Client: The target is the SufBD protein from Bacillota.

Target sequence: MNEREELLARLTDRDAKAACAYADAVVAESQESDRYSPYLDDLTALLRHKNSLVRNRAISILAANARWDSKNRYDALMDEFLSHVTDEKPITARRCVQALWSISAAKPNLIPRIRSA

Starting nanobody: EVQLAESGGGLVEPGGSLRLSCAASGRTDRIFLIGWGRQAPGKQRELVATIVMGEYIVYVDSVKGRFTISRDNAKNTVYLQMNSLKPEDTAVYYCNAWTAVSETDLSQSWGQGTQVTVSS

Folding the sequences together gives this model.
Amino acid sequence: MNEREELLARLTDRDAKAACAYADAVVAESQESDRYSPYLDDLTALLRHKNSLVRNRAISILAANARWDSKNRYDALMDEFLSHVTDEKPITARRCVQALWSISAAKPNLIPRIRSA
Amino acid sequence: EVQLAESGGGLVEPGGSLRLSCAASGRTDRIFLIGWGRQAPGKQRELVATIVMGEYIVYVDSVKGRFTISRDNAKNTVYLQMNSLKPEDTAVYYCNAWTAVSETDLSQSWGQGTQVTVSS
Repeated sequence: MNEREELLARLTDRDAKAACAYADAVVAESQESDRYSPYLDDLTALLRHKNSLVRNRAISILAANARWDSKNRYDALMDEFLSHVTDEKPITARRCVQALWSISAAKPNLIPRIRSA
Repeated sequence: EVQLAESGGGLVEPGGSLRLSCAASGRTDRIFLIGWGRQAPGKQRELVATIVMGEYIVYVDSVKGRFTISRDNAKNTVYLQMNSLKPEDTAVYYCNAWTAVSETDLSQSWGQGTQVTVSS
């Protein structure tokens, strides 16, 4: 199993506790490494997953990897990400809002000129 | 800290319209997200319309095409124009804001709410 397949399998593991621990480890590693940034499209697809815990994990990892986005790929995913501000699960919606704040700090070009307008 | 004051609720017949207003005061320069949530009797509070980062507008599917969120920056006021109202829109409507408290954290504020009742 290659790295992409392992990432997706472990993030969607039926053992929610194990999947959560793995996602936390990926987030922690992403503070110092761009290892997971190649899987942006795969992680974005998980935002549509039926299981809100999977959506939560994807949100957290995407937020952590915004700092590595040298090709400005996050511009294209913003509509999908923003749609989760009104996620049916309140915890996921809250995570999405907090994640958007973190993403905006790492990629100021995504911030409209709220503070200067 | 941000204070939020809603107005404009009332009783309206199905198919009617209402316009809600939310006046924001205090540290309004720190607002990251502002919008509207609602809570129907016996239901969880849900966000229905938001303006994120002053530009990105998001609606829940059940109100798309019927509700329009807008703002007047000069008055620090956000509006919710509600058209084609249905009985299922009956709820207390709350203004909601998320404000920056640090580079990494946001704080959430809610107003006291305004009742919207759609009934014949």

Consultant: Every structure and binding outcome here is a prediction, and nothing has been measured.

Client: With residues numbered sequentially along each chain, the first step changes the binder by Ile31Pro, Leu33Tyr and Leu106Ile. What happens?

Consultant: Predicted binding is much weaker, so the start remains the running best. Binder Leu33 in CDR1 rests against target Val97, and Leu106 in CDR3 against target Val97 and Trp101, while Ile31 has no lasting contact. The variant cannot be placed reliably, and no single change can be blamed.

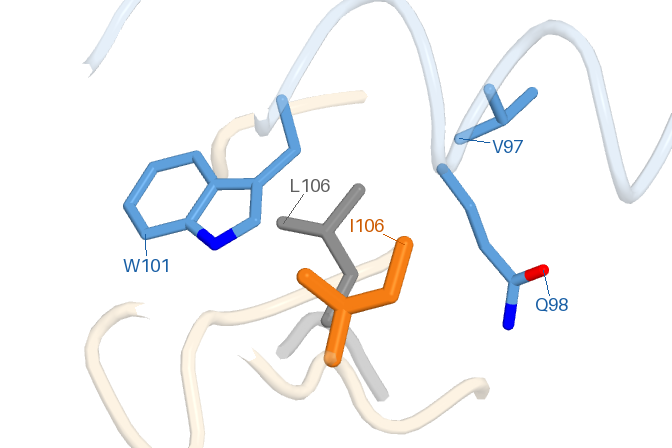
Leu106Ile near target Val97, Gln98 and Trp101, with the old side chain gray, the new one orange and target residues blue. Throughout, dashed lines are the polar contacts of just the one model drawn; some don't hold up in repeat predictions, and the text doesn't count them.

Client: What about Glu55Val, Trp98Tyr and Gln108Asp?

Consultant: They give stronger predicted binding and become the running best. In CDR3, binder Gln108 only grazes target Arg94, whereas the negatively charged Asp108 forms a salt bridge with it. Binder Tyr98 keeps the tryptophan's contacts with target Arg94 and Val97, and Val55 in CDR2 still meets target Pro112. The binder's framework also gains contacts, Gln44 with target Pro90 and Val60 with target Thr86. The charge pair is a plausible contributor, though the changes come together.

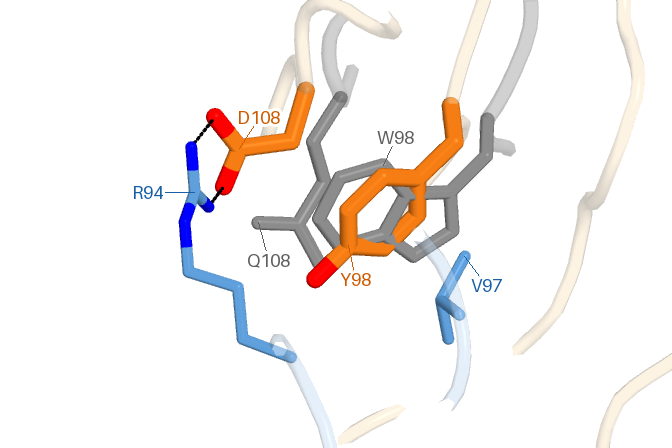
Trp98Tyr and Gln108Asp beside target Arg94 and Val97.

Client: And Ala100Pro with Asp105Glu?

Consultant: Predicted binding is stronger, and both carry forward. Binder Pro100 lies against target Trp101, as the alanine does, and position 105 only brushes target Gln98 and Trp101 with either acid. Proline may stiffen CDR3 and suit the flat tryptophan ring, but its share of the gain is unknown.

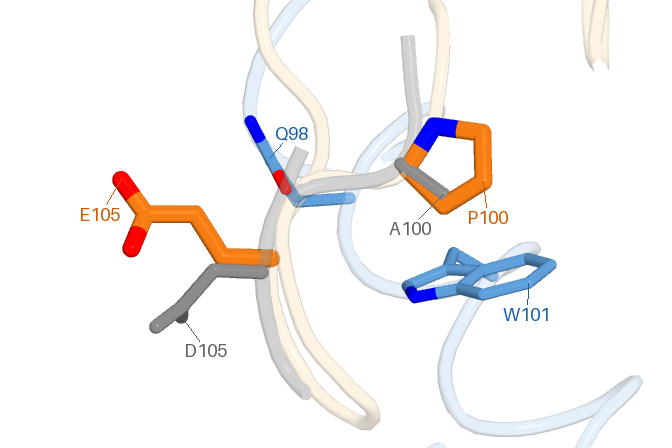
Ala100Pro and Asp105Glu with target Gln98 and Trp101.

Client: What does Arg30Ser do?

Consultant: It leaves predicted binding about the same, so the running best stays. Neither side chain at this CDR1 position holds a contact with the target.

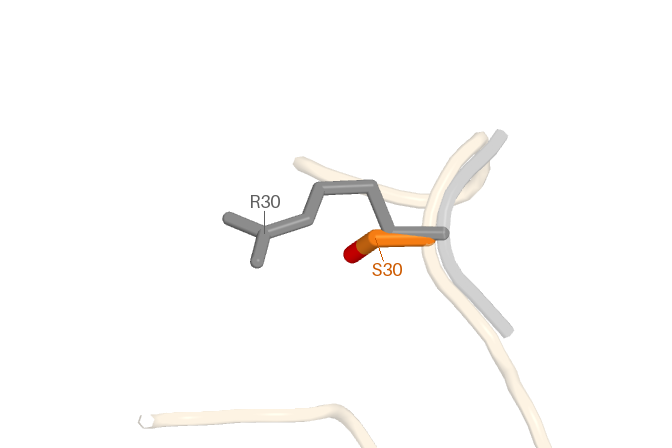
Arg30Ser, with no target residue near enough to draw.

Client: How do Ile57Val and Asp108Trp fare?

Consultant: The prediction is much weaker binding, and they are dropped. Binder Trp108 cannot form the salt bridge to target Arg94 and only skims target Val97. Binder Ser102 and Glu103 also lose their backbone hydrogen bonds to target Trp101. Position 57 has no regular contact either way, so I suspect the lost charge and added bulk at 108.

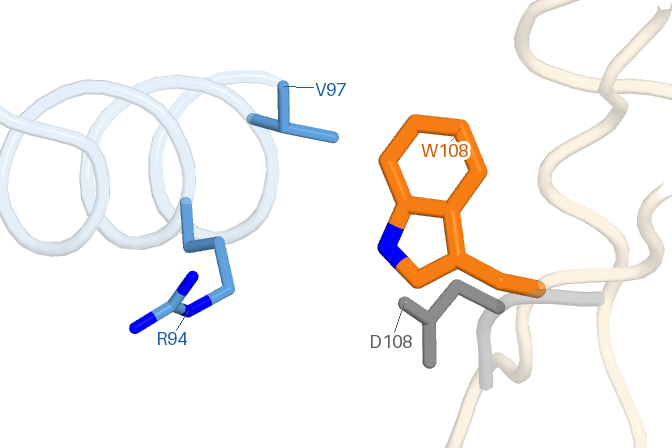
Asp108Trp near target Arg94 and Val97.

Client: What about Leu33Ala alone?

Consultant: Predicted binding becomes much weaker, so leucine stays. Binder Leu33 presses against target Val97, which alanine hardly reaches. With no other contact changing, this nonpolar packing appears to be a mainstay of the interface.

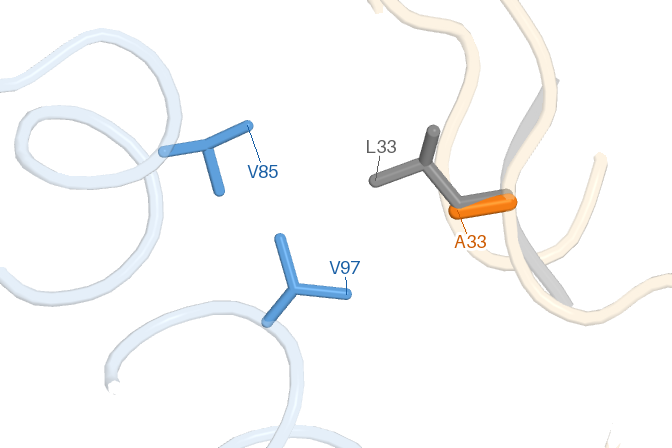
Leu33Ala with target Val85 and Val97.

Client: Suppose the changes are Val58Tyr and Tyr98Phe?

Consultant: The pair is set aside, with much weaker predicted binding. Binder Tyr58 in CDR2 adds target Val85 to the valine's contact with target Leu82, and Phe98 still meets target Val97. But the binder shifts, and its Thr50, Val52 and Val55 come away from target Val85, Leu82 and Pro112, respectively. The large ring at 58 may push CDR2 aside, although the missing hydroxyl at 98 could also matter.

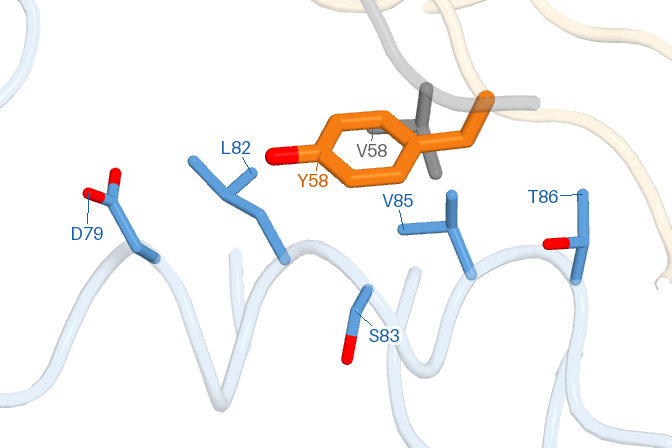
Val58Tyr among target Asp79, Leu82, Ser83, Val85 and Thr86.

Client: And Gly54Glu with Pro100Phe?

Consultant: Binding is predicted to be weaker, and neither is kept. Binder position 54 has no stable contact before or after, and Phe100 still lies against target Trp101. Binder Met53 moves from target Pro112 to Ile111. The contacts offer no clear cause, but replacing glycine or proline can alter a loop's shape.

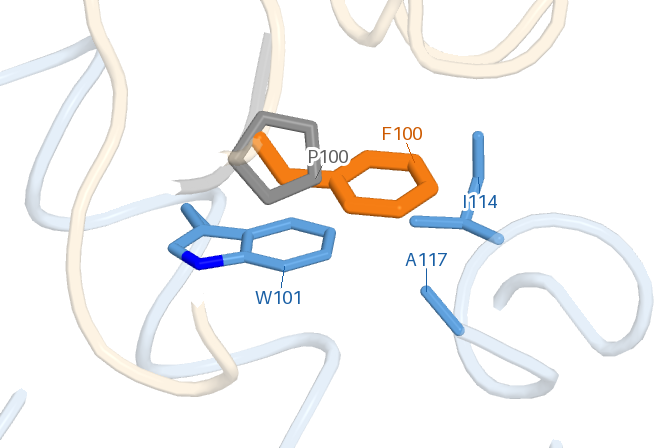
Pro100Phe with target Trp101, Ile114 and Ala117.

Client: What comes of Tyr98Ile?

Consultant: Weaker predicted binding, so tyrosine remains. Binder Ile98 still touches target Val97, but binder Thr50 leaves target Val85, and the backbone hydrogen bond to target Gln98 passes from binder Leu106 to Thr104. A branched side chain may support the surrounding fit less well than tyrosine's flat ring.

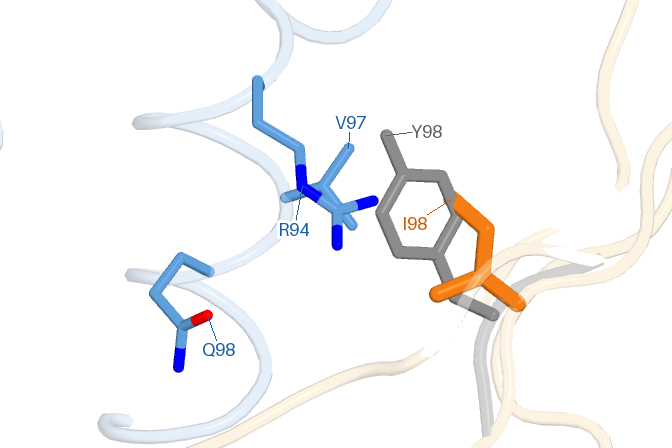
Tyr98Ile beside target Arg94, Val97 and Gln98.

Client: How about Met53Val, Val58Ser and Ser102Gly?

Consultant: Predicted binding is essentially unchanged, as is the running best. Binder Val53 loses the methionine's contact with target Pro112, and Ser58 trades packing against target Leu82 for a hydrogen bond to target Thr86. Binder Gly102 keeps the hydrogen bond to target Trp101, which uses the backbone and needs no side chain. Other contacts come and go, and the gains seem to offset the losses.

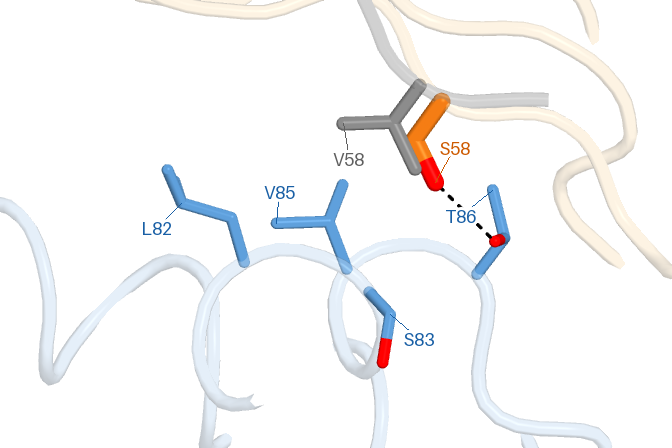
Val58Ser with target Leu82, Ser83, Val85 and Thr86.

Client: Next come Ile51Leu and Ile57Ala. What is the result?

Consultant: They weaken predicted binding and are discarded. Neither CDR2 position holds onto the target, before or after. Yet binder Val55 and Val60 part from target Pro112 and Thr86, and binder Tyr56 loses its hydrogen bond to the backbone of target Leu110. One or both isoleucines may brace the loop.

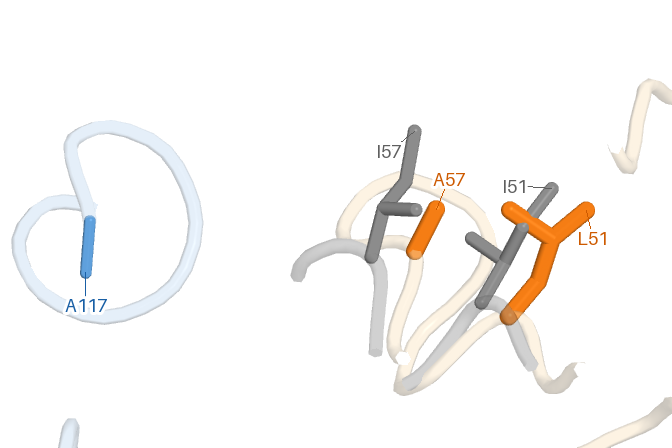
Ile57Ala and Ile51Leu, with target Ala117.

Client: What does Pro100Tyr do?

Consultant: Predicted binding is weaker, so proline stays. Binder Tyr100 still meets target Trp101, while binder Met53 loses target Pro112 and Phe32 gains target Val97. This single change suggests that proline's compactness or rigidity serves better here than a large aromatic ring.

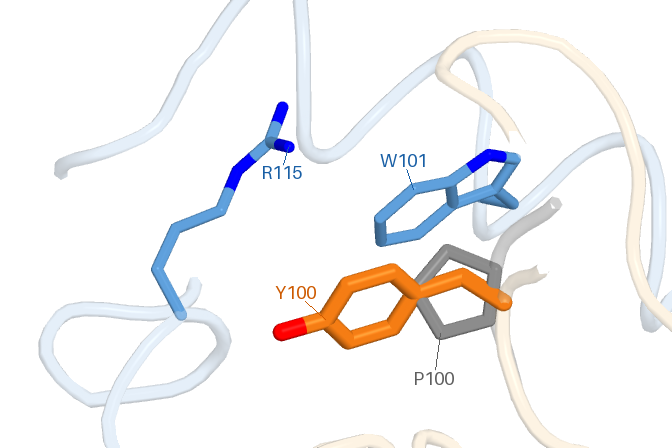
Pro100Tyr near target Trp101 and Arg115.

Client: And Tyr59Leu?

Consultant: There is no real difference in predicted binding, and it is not adopted. Both side chains at binder position 59 only graze target Thr86. Binder Val52 picks up target Val85 without evident benefit.

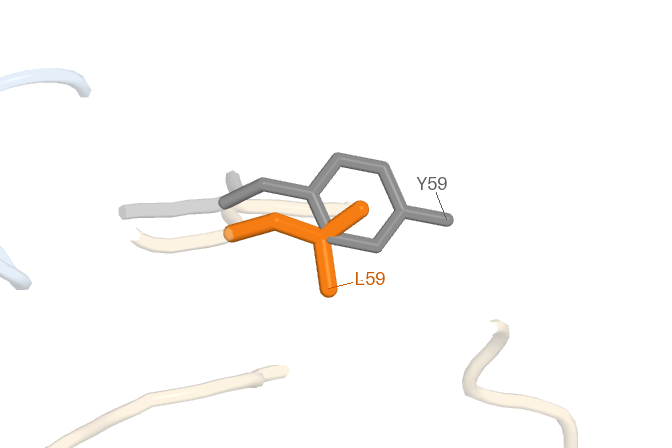
Tyr59Leu, with no target residue within drawing range.

Client: What if Tyr59Leu comes with Val58Leu and Thr104Asn?

Consultant: That gives weaker predicted binding, and the running best holds. Binder Leu58 reaches target Val85 as well as Leu82, but binder Thr50 and Val52 lose those same partners. Binder Leu59 drifts from target Thr86, and Asn104, like the threonine, only skims target Gln98 and Trp101. Since Tyr59Leu alone is neutral, crowding at 58 is a reasonable suspect, though Thr104Asn may contribute.

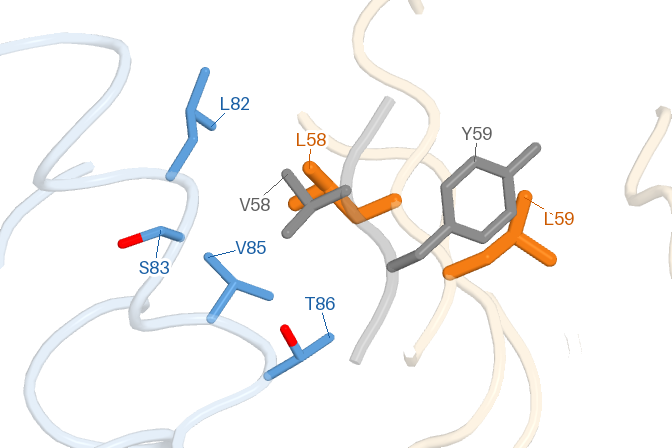
Val58Leu and Tyr59Leu near target Leu82, Ser83, Val85 and Thr86.

Client: What happens with Tyr56Ser?

Consultant: Predicted binding is stronger, making this the running best. Binder Tyr56 lies against target Leu82 and Pro112 and hydrogen-bonds to the backbone of target Leu110, whereas serine just brushes Leu82. However, binder Val55 now moves from target Pro112 to Leu82 and Ile111, and binder Phe32 also reaches Ile111. Binder Val52 and Met53 lose their packing, but removing the ring seems to let other nonpolar side chains settle into a better fit.

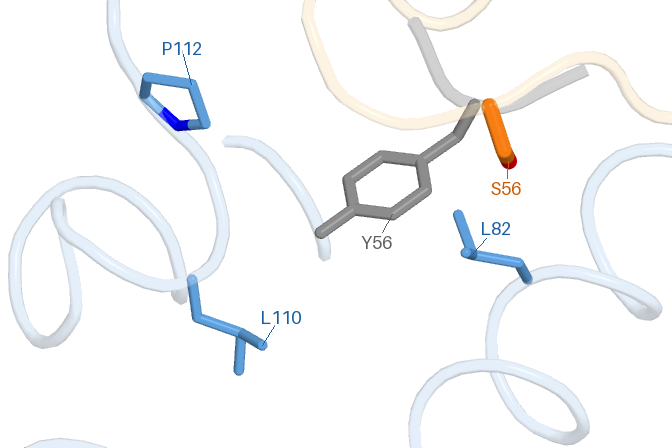
Tyr56Ser with target Leu82, Leu110 and Pro112.

Client: How do Met53Arg, Pro100Phe and Leu106Phe do?

Consultant: Much weaker binding is predicted, and none is retained. In the running best, binder Met53 scarcely meets target Pro112, and Pro100 sits against target Trp101. Binder Leu106 nestles among target Val97, Gln98 and Trp101, with a backbone hydrogen bond to Gln98. The variant has no dependable placement, so crowding by two new rings around Trp101 is only a guess.

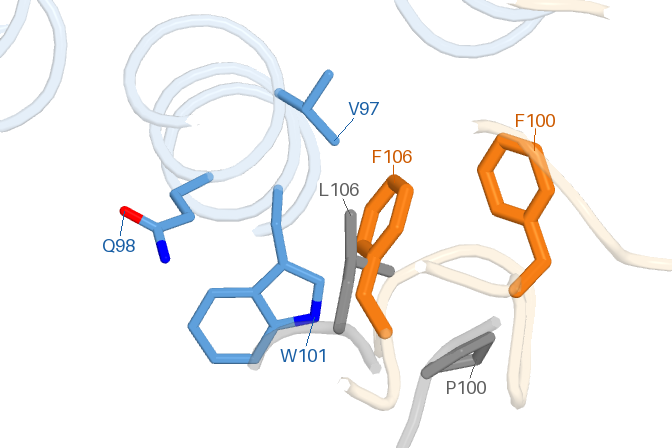
Leu106Phe and Pro100Phe with target Val97, Gln98 and Trp101.

Client: What about Asp29Ile?

Consultant: It makes predicted binding much weaker, so aspartate stays. Binder Asp29 in CDR1 only just touches target Arg115, and isoleucine has no settled contact. Binder Phe32 loses target Ile111, and Val55 loses both target Leu82 and Ile111, while binder Arg30 and Val52 gain target Trp101 and Leu82. The aspartate may shape CDR1 or offset nearby positive charge, as its direct contact hardly explains the loss.

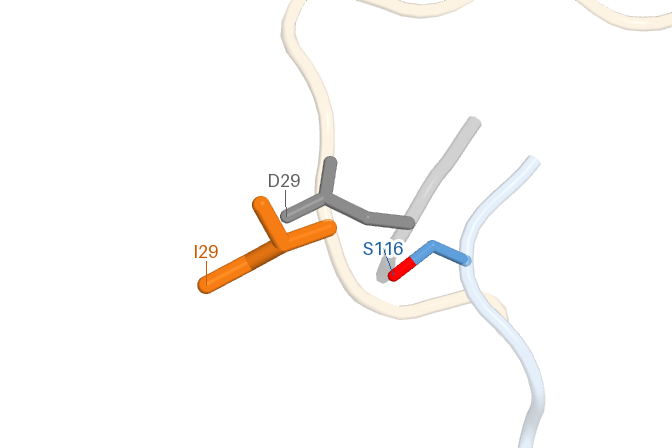
Asp29Ile near target Ser116.

Client: And Phe32Ile, Glu103Trp and Thr104Met?

Consultant: Predicted binding turns out much weaker, and all are dropped. Binder Phe32 spans target Leu100, Trp101 and Ile111. Binder Glu103 makes backbone hydrogen bonds to target Trp101 and Arg113, plus a salt bridge to Arg113, while Thr104 makes only glancing contacts. No trustworthy pose emerges for the variant. Losing the ring, the charge or both could be responsible.

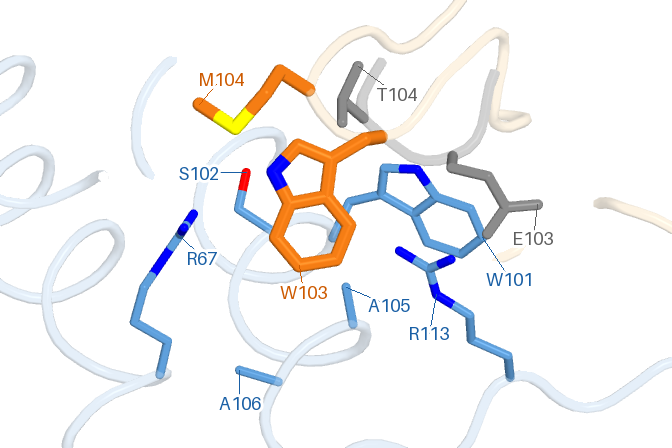
Glu103Trp and Thr104Met laid onto the earlier design's pose, with target Arg67, Trp101, Ser102, Ala105, Ala106 and Arg113.

Client: What do Tyr98Trp and Leu106His give?

Consultant: They give much weaker predicted binding and are not kept. Binder Tyr98 and Leu106 both rest against target Val97, but the variant's position is too uncertain to assign contacts. The starting design accommodates tryptophan at 98, so I lean toward polar histidine fitting poorly beside target Val97 and Trp101, though it is never tried alone.

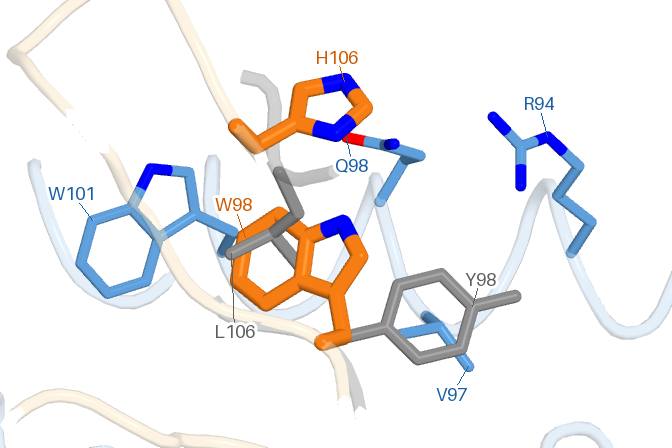
Tyr98Trp and Leu106His laid onto the earlier design's pose, with target Arg94, Val97, Gln98 and Trp101.

Client: Which design is best overall?

Consultant: The one carrying Glu55Val, Tyr56Ser, Trp98Tyr, Ala100Pro, Asp105Glu and Gln108Asp. Its predicted binding is much stronger than the start's, and its interface is modelled with confidence.

Final sequence: EVQLAESGGGLVEPGGSLRLSCAASGRTDRIFLIGWGRQAPGKQRELVATIVMGVSIVYVDSVKGRFTISRDNAKNTVYLQMNSLKPEDTAVYYCNAYTPVSETELSDSWGQGTQVTVSS

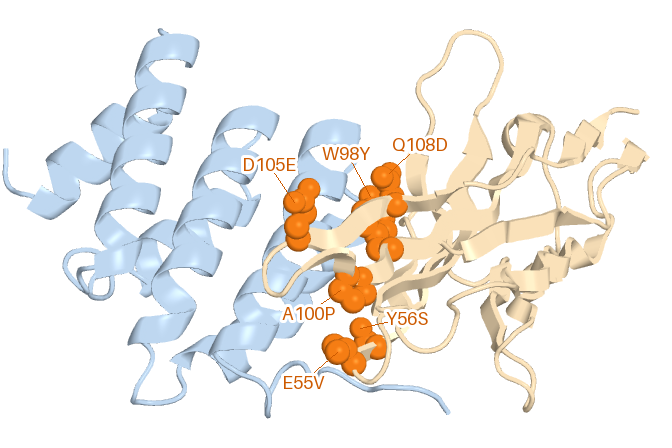
The whole final complex, with the target pale blue, the binder pale orange and side chains that differ from the start as orange spheres.

Client: So what does this target want from a binder?

Consultant: The predictions favor close nonpolar packing around target Val97 and Trp101, supplied by binder Phe32, Leu33, Tyr98, Pro100 and Leu106. Single changes support leucine over alanine at 33, tyrosine over isoleucine at 98 and proline over tyrosine at 100. Around target Leu82, Val85 and Ile111, they favor compact side chains: binder Thr50, Val55 and Val58, with a small Ser56.

The favored design also pairs binder Asp108 and Glu103 with target Arg94 and Arg113, and uses the CDR3 backbone to hydrogen-bond to target Gln98 and Trp101. Binder Asp29 is worth keeping despite its faint contact, as are Ile51 and Ile57, while positions 30 and 59 tolerate the changes tried.

The predictions argue against bulk at binder positions 56 and 100 and, less certainly because other changes accompany them, against enlarging 58, replacing Leu106 or removing the acids at 103 and 108.